# Learning a helical binding site one mutant at a time

The target is a Sel1 repeat family protein from Bacteroidaceae, and the sequence shown may be one domain of it. Sel1 repeats are pairs of short helices that stack side by side.

Target sequence: MADPQYQNQKAYEYGKALGLCGKGQAALVHGNYKEAFDAFEEAMKLENAEAMFFIGVCCELGMGVNVNHELAKECYSLGSQYGSINAKQAIERINQNGFWPATDQTRQNFRNALKMQIEIQGNAAMMNRNFNNSNQSNSTKDYGACPNCHGTGRCTMCAGRGEWKDNNGIYHDCSICHGGGQCPSCHGSGKLR

The binder is a minibinder of 63 residues, in which two helices do the work at the interface.

Starting binder sequence: QEEEEEKVEKEKVAAAIELFAKVQKQGGKGDKETKQQLDIILLILSLKGKKLKRRLERIERRQ

The predicted pose of the binder on its target:
Amino acid sequence: MADPQYQNQKAYEYGKALGLCGKGQAALVHGNYKEAFDAFEEAMKLENAEAMFFIGVCCELGMGVNVNHELAKECYSLGSQYGSINAKQAIERINQNGFWPATDQTRQNFRNALKMQIEIQGNAAMMNRNFNNSNQSNSTKDYGACPNCHGTGRCTMCAGRGEWKDNNGIYHDCSICHGGGQCPSCHGSGKLR
Amino acid sequence: QEEEEEKVEKEKVAAAIELFAKVQKQGGKGDKETKQQLDIILLILSLKGKKLKRRLERIERRQ
């Protein structure tokens, strides 16, 4: 049964993990790989699924940790099990196209894609791109991209949050995605094909 | 099926344990980069264990 103190602790950890994952993303954009990796690891300990995806990227591309493709796959697999759409898409990409090369250009391409996502957040995150397309040809992105979410897979109404908090502090599920945070047109894939 | 899902989880745990041994064997003792990878593998195993424990608890409550 739900123990009130247990539920309060879980809510605290959820919010802390979100903040840590965001801290990791900001550090990653600035090229502070060690800081980013450490923040993602802390968020992963609190079961944040996107942090598991980002640790996977760090392992795939050598950002704050030595390249380890098998470890990257394990991180993506775990992230997918915890609900990360990005991690699921990373597994699909690797199965179809193989691992990204761990080069400065690949790392920069990923950071650029992440930077654009962060900059769009104040604009309701309507223009998020699929991170897993960041290292294909830079001119071929968005072919087959979902026209509703423009390839992000995130619900445009809540910007992927799945919920909103009213002035009384009460949480409400997003009326479009019903708490899932996923684009209703592509069901989180970012693609209609 | 729960039996098929359990089999897949056992294989994933075994793969993570093999990866731990591989990284430990290839890395130098006290190597910071190797320690980082080993710590992540241990964290993966810990989180997999938590998921399995929660699943077992759900099954027991239904009985």

## The site

Every structure and every verdict on binding below comes from computation, not from an experiment.

In the starting model, the binder lies across target helices that present Phe37, Glu41, Met44, Glu70, Leu71, Glu74, Leu78, Gln81 and Tyr82, with a loop around Asn66 at one edge. Binder helix 1 places Leu19 against target Glu70 and Leu71, and Lys22 forms a salt bridge with Glu70. Binder helix 2 runs a greasy strip, Ile40, Leu43, Ile44 and Leu47, over the target helices. Near its start, Gln36 and Gln37 hydrogen-bond to the target's loop; further along, Lys51 rests on target Tyr82 and Arg54 pairs with target Glu47.

## Helix 1 and the middle of helix 2

What happens if the starting design takes L19N, K22E and K51D together? Predicted binding is much weaker, and the starting design remains the best design so far. Leu19 and Lys22 had met target Glu70, and Lys51 had met target Tyr82, but the mutant has no placement the model trusts, so its new contacts can't be read. One likely factor is K22E, which swaps a partner for target Glu70 for a side chain of the same negative charge.

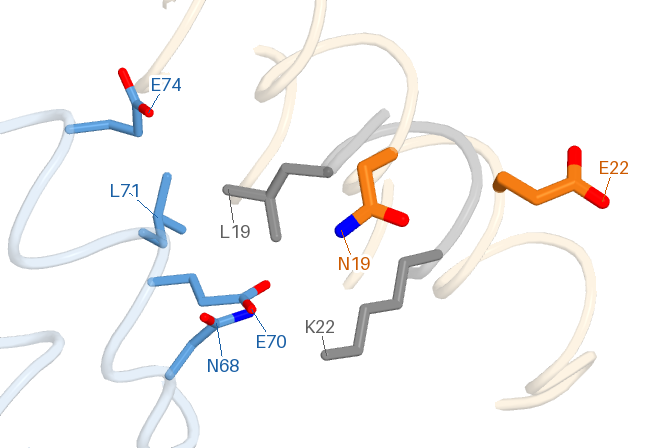
L19N and K22E in orange over the old side chains in gray, with the target's Asn68, Glu70, Leu71 and Glu74 in blue; the mutant is laid onto the earlier pose. Each close-up shows one of several predicted models, with close polar atoms joined by dashes; the discussion ignores those that don't recur across predictions.

Suppose instead that helix 1 takes K12Q and A15S. Does a pair of small polar changes matter? This mutant ranks higher and becomes the best design so far. Lys12 had no lasting partner on the target, and Ala15 only grazed Glu74. Now Gln12 hydrogen-bonds to target Gln81, and Ser15 to target Glu74. Elsewhere, the binder's Lys22, Ile44 and Lys51 gain contact with target Glu70, Cys75 and Gln81, respectively. The gain probably reflects polar side chains finding polar partners.

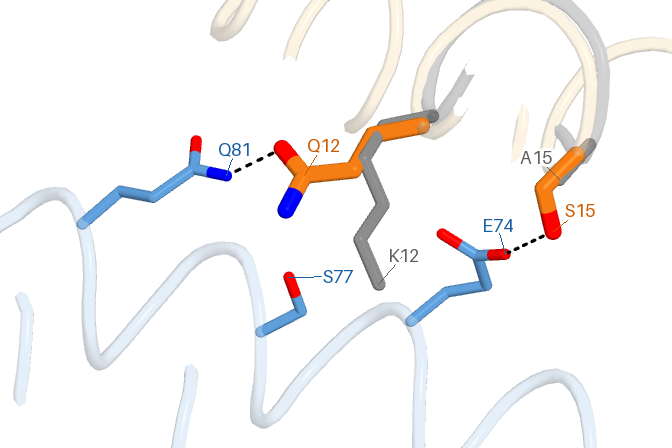
K12Q and A15S beside the target's Glu74, Ser77 and Gln81.

Can the middle of helix 2 accept I44E, K48L and K51R at once? Predicted binding is sharply reduced, and the mutant is dropped. Ile44 had rested on target Glu74, Cys75 and Leu78, Lys48 had only light contacts nearby, and Lys51 had covered Gln81 and Tyr82. Again no trustworthy placement emerges. I44E probably hurts by putting a charge where a greasy side chain had been, though the three mutations aren't separated.

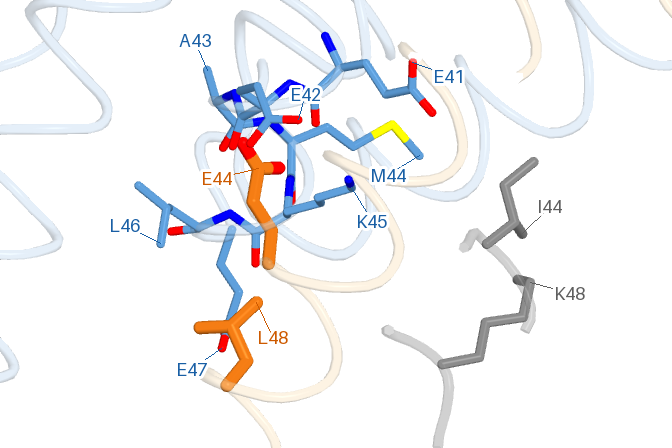
I44E and K48L, laid onto the earlier pose, with target residues Glu41 to Glu47.

## The start of helix 2, beside the target's loop

What if E33K reverses a charge near the loop while I41L reshapes a neighbor? The mutant ranks lower, so the best design so far stands. Glu33 had touched target Asn66; Lys33 touches both Val65 and Asn66. Ile41 had brushed target Leu71, and Leu41 makes fuller contact with it. Contacts grow while the prediction worsens, so they don't explain this result.

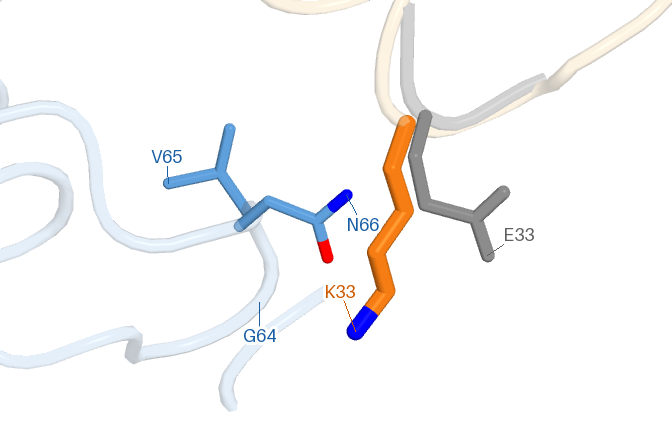
E33K beside the target's Gly64, Val65 and Asn66, with the old binder laid onto the new pose.

Could aromatic rings replace the two glutamines here, with Q36F, Q37F and K51L made together? Predicted binding is about unchanged, and the mutant isn't carried forward. Gln36 loses its hydrogen bond to the backbone of target Gly64, but Phe36 reaches Phe37 and Val65. Gln37 gives up hydrogen bonds to the Asn66 backbone and to Asn68, while Phe37 of the binder adds Val65 to its contacts with Asn68 and Leu71. Leu51 still covers target Gln81 and Tyr82. Binder Glu33 gains contact with Val65 and hydrogen bonds to Asn66, while Ile40 loses target Phe37. New greasy contact may roughly offset the lost hydrogen bonds.

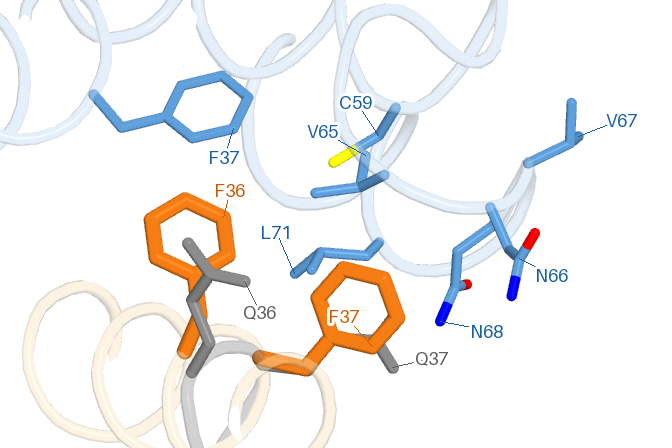
Q36F and Q37F among the target's Phe37, Cys59, Val65, Asn66, Val67, Asn68 and Leu71.

## The far end of helix 2

Next, K51R keeps a positive charge while R54E reverses one. Does the pair help? It does: predicted binding is improved, and both mutations are carried forward. Arg51 keeps Lys51's contacts with target Gln81 and Tyr82 and adds a hydrogen bond to the backbone of Ala159, despite sitting near the like-charged Arg161. Arg54 had paired with target Glu47 but sat near target Lys10; Glu54 pairs with Arg161 instead. Glu9 and Lys48 of the binder gain hydrogen bonds to target Gln81 and Ser77, and Lys48 also meets Leu78, while Gln12 loses Gln81 and Leu47 loses Tyr82. A plausible reason is the new match of opposite charges between Glu54 and Arg161.

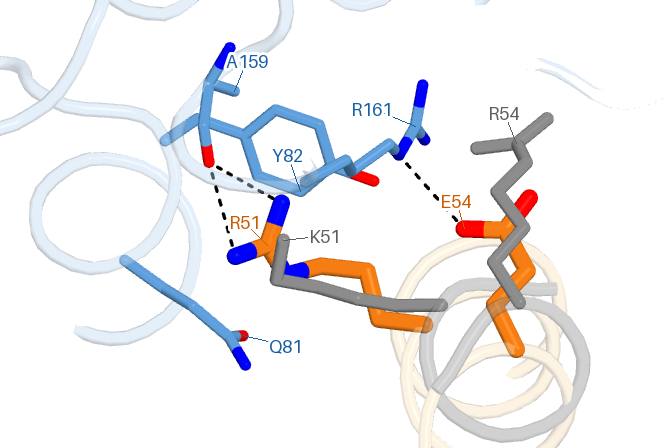
K51R and R54E near the target's Gln81, Tyr82, Ala159 and Arg161, with the old binder laid onto the new pose.

Do G28D, in the loop between the helices, and L56E, on helix 2, change anything? Predicted binding stays level, and the best design so far is kept. Neither position has a lasting target contact before or after, which fits the flat result.

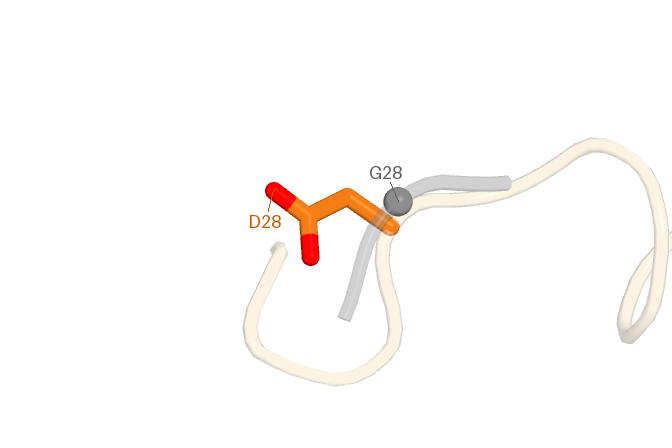
G28D in the binder's loop, with no target residue close enough to be drawn.

What if K48L removes a charge while E54R and E57R turn two acids into bases? The mutant ranks higher and becomes the best design so far, with arginine restored at position 54. Leu48 keeps contact with target Leu78 but gives up Lys48's hydrogen bonds to Ser77 and Gln81. Glu54 had paired with target Arg161; Arg54 pairs with Glu47 and Glu163, though Arg161 is still close. Glu57 had paired with target Lys165 and hydrogen-bonded to Tyr171; Arg57 pairs with Glu163 and rests on Tyr171. Elsewhere, Val8 meets Gln81 and Gln12 hydrogen-bonds to Glu74, while Glu9 loses Gln81 and Lys50 loses its salt bridge with Glu47. The arginines' attraction to target Glu163 is a likely contributor.

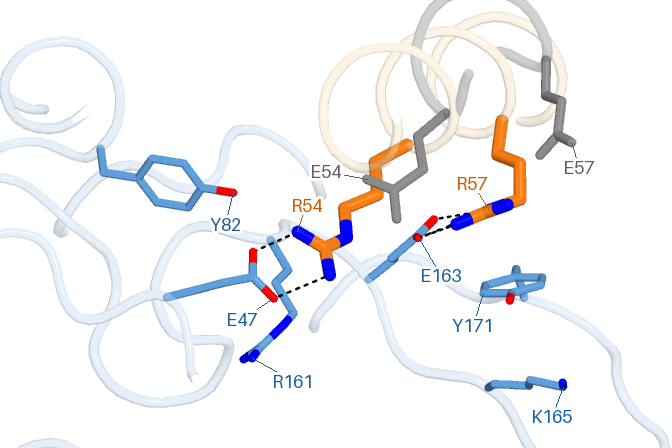
E54R and E57R around the target's Glu47, Tyr82, Arg161, Glu163, Lys165 and Tyr171.

## Serine 15 and arginine 51

How do S15N, a modest change, and R51G, a drastic one, fare together? Predicted binding is far weaker, and neither is kept. Ser15 had hydrogen-bonded to target Glu74, and Arg51 had hydrogen-bonded to the backbone of Gln81 while covering Gln81 and Tyr82. The mutant's placement is too uncertain to read. Glycine has no side chain to replace what Arg51 did, which may be part of the loss.

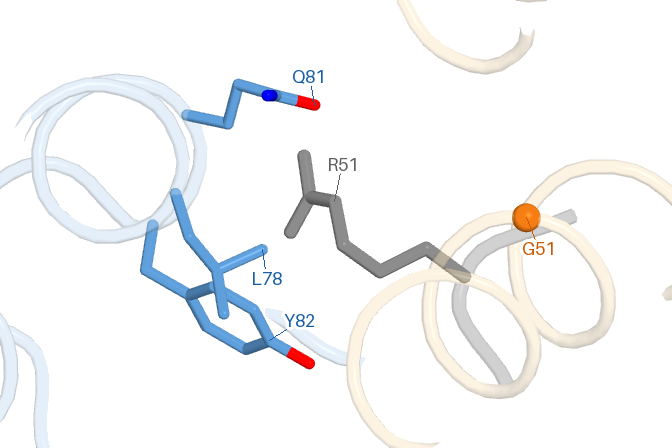
R51G, laid onto the earlier pose, beside the target's Leu78, Gln81 and Tyr82.

Would S15D, L19Y and L48F, which add a charge and two rings, suit the same surface? This mutant ranks far lower, leaving the best design so far in place. The contacts at stake are Ser15 with target Glu74, Leu19 with Glu70 and Leu71, and Leu48 with Leu78. No reliable placement replaces them. Aspartate facing the like-charged Glu74 is one probable problem, but the two larger side chains may matter too.

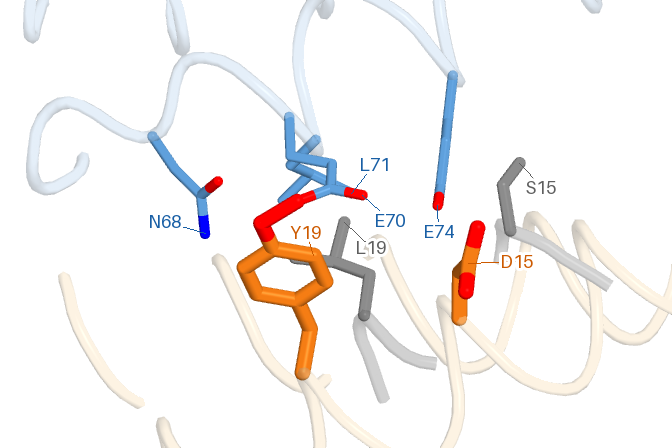
S15D and L19Y near the target's Asn68, Glu70, Leu71 and Glu74.

What if two arginines give way to bulky uncharged residues, through R51M and R57W? Predicted binding drops steeply, and the mutant is set aside. Arg51 had served target Gln81 and Tyr82, and Arg57 had paired with Glu163 and rested on Tyr171. The model again offers no dependable pose. Tryptophan can't supply the positive charge that faced Glu163, a possible reason that leaves the role of R51M open.

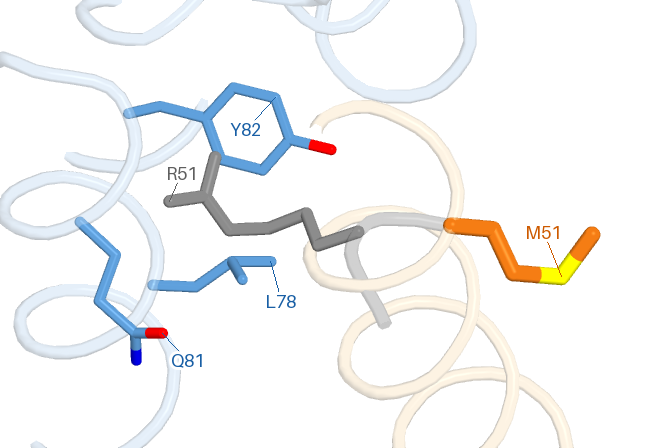
R51M, laid onto the earlier pose, with the target's Leu78, Gln81 and Tyr82.

## Both helices, from leucine 19 to the last turn

Is isoleucine as good as leucine in L19I, when R61Q also removes a charge? The pair ranks lower and isn't adopted. Leu19 had covered target Glu70 and Leu71; Ile19 touches Glu70 and Glu74 instead. Arg61 had paired with Glu163 and Asp173, whereas Gln61 rests on Ile170 and hydrogen-bonds to the backbone of Tyr171. Val8 also loses Gln81, Gln12 loses its hydrogen bonds to Glu74, and binder Asp39 now sits near the like-charged Glu41. The loss of Arg61's two salt bridges may weigh most.

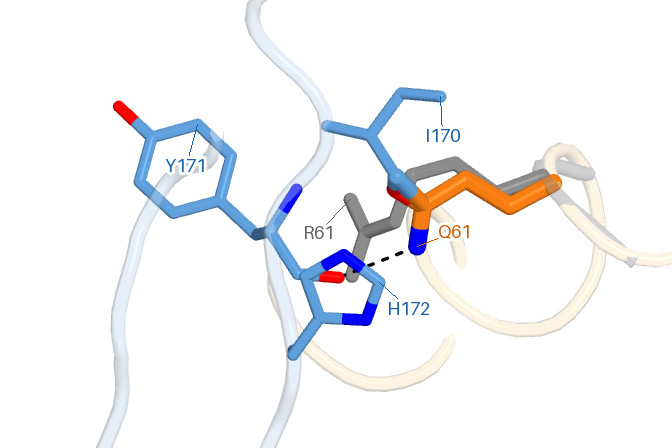
R61Q beside the target's Ile170, Tyr171 and His172, with the old binder laid onto the new pose.

What do S15D, Q37R and R58H do as a set? Predicted binding is much reduced, and the best design so far stays. This time the contacts are readable. Asp15 sits near target Glu74, with like charges facing each other. Arg37 hydrogen-bonds to the backbone of Val67 and keeps Asn68 and Leu71 in contact, but loses Gln37's hydrogen bonds to Asn66 and Asn68. Arg58's faint touch on Arg161 and Gly179 disappears with His58. Val8 loses Gln81, and Gln12 loses hydrogen bonds to Glu74 and Ser77, though Leu47 regains Tyr82. Repulsion at Glu74 is a reasonable suspect.

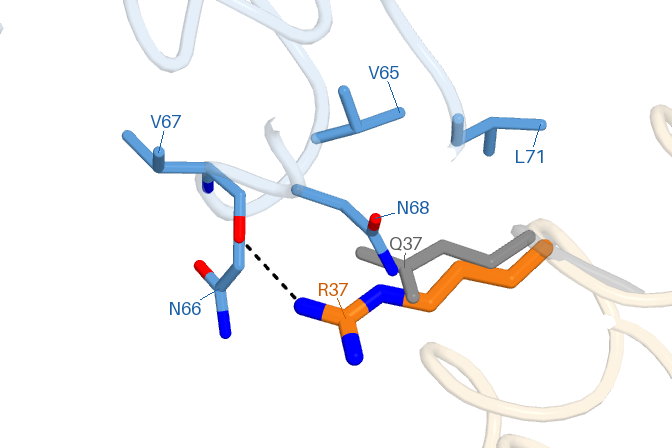
Q37R at the target's loop, with Val65, Asn66, Val67, Asn68 and Leu71.

Can K22H, L47M and R51T be tolerated together? Predicted binding is weaker, so none is carried forward. Lys22 had paired with target Glu70, but His22 has no lasting contact. Met47 loses Glu47 yet gains Lys45 and Tyr82, including a hydrogen bond from its own backbone to Tyr82. Thr51 hydrogen-bonds to Tyr82 but no longer reaches the Gln81 backbone. Glu9 gains Gln81, while Val8 loses it, Gln12 loses Glu74 and Ile40 loses Glu41. The missing salt bridge to Glu70 may account for part of the decline.

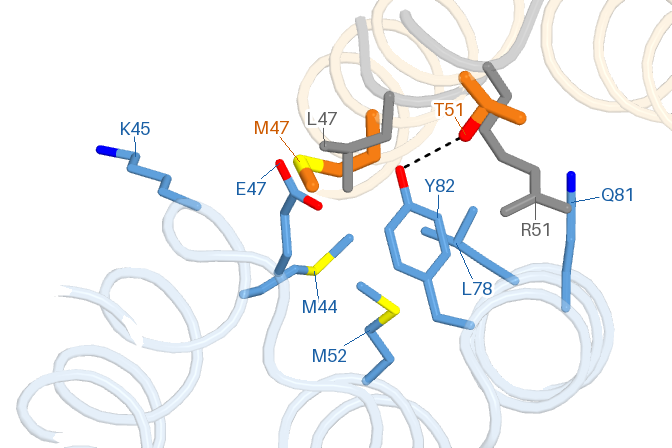
L47M and R51T among the target's Met44, Lys45, Glu47, Met52, Leu78, Gln81 and Tyr82.

Finally, does A16S or R62T shift the balance at the binder's edges? Predicted binding is essentially unchanged, and the mutant isn't adopted. Ser16 gains a hydrogen bond to target Glu74, which Ala16 had only skimmed, while Thr62 loses Arg62's slight contact with His178, Gly179 and Gly180. The small gain and small loss may cancel.

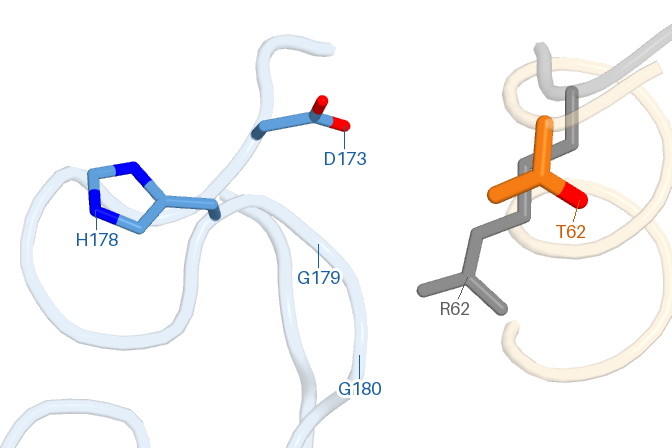
R62T near the target's Asp173, His178, Gly179 and Gly180.

The best design overall is therefore the mutant that added K48L, E54R and E57R. Against the start it carries K12Q, A15S, K48L, K51R and E57R, with Arg54 back as it began, and its predicted binding is far stronger.

Final binder sequence: QEEEEEKVEKEQVASAIELFAKVQKQGGKGDKETKQQLDIILLILSLLGKRLKRRLRRIERRQ

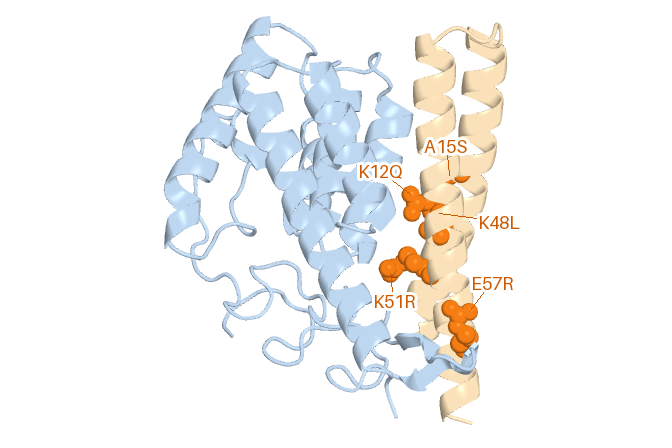
The whole final complex, target in pale blue and binder in pale orange, with side chains that differ from the start as orange spheres.

## What this target wants from a binder

The predictions favor a greasy strip on helix 2, with Ile40, Leu43, Ile44, Leu47 and Leu48 over target Phe37, Met44 and Leu78. A charge at position 44 appears risky. On helix 1, they favor Leu19; asparagine, tyrosine and isoleucine there all come with losses, though never alone.

Around target Glu70 and Glu74, the predictions favor Lys22, Gln12 and a small polar Ser15. Acids at 15 or 22 appear only in mutants that fall far, so they are best avoided. At the loop, Gln36 and Gln37 work well, and phenylalanines seem tolerable.

Toward the end of helix 2, arginines at 54, 57 and 61 suit target Glu163, with Asp173 also near Arg61. Position 54 is flexible, since glutamate there was also part of an improvement. Arg51 suits Gln81 and Tyr82; aspartate, glycine, methionine and threonine there accompany losses, while leucine came with no change. Positions 28, 56 and 62 seem free to vary, within the changes tried. Because most mutations arrived in groups, these preferences are leads to test one at a time.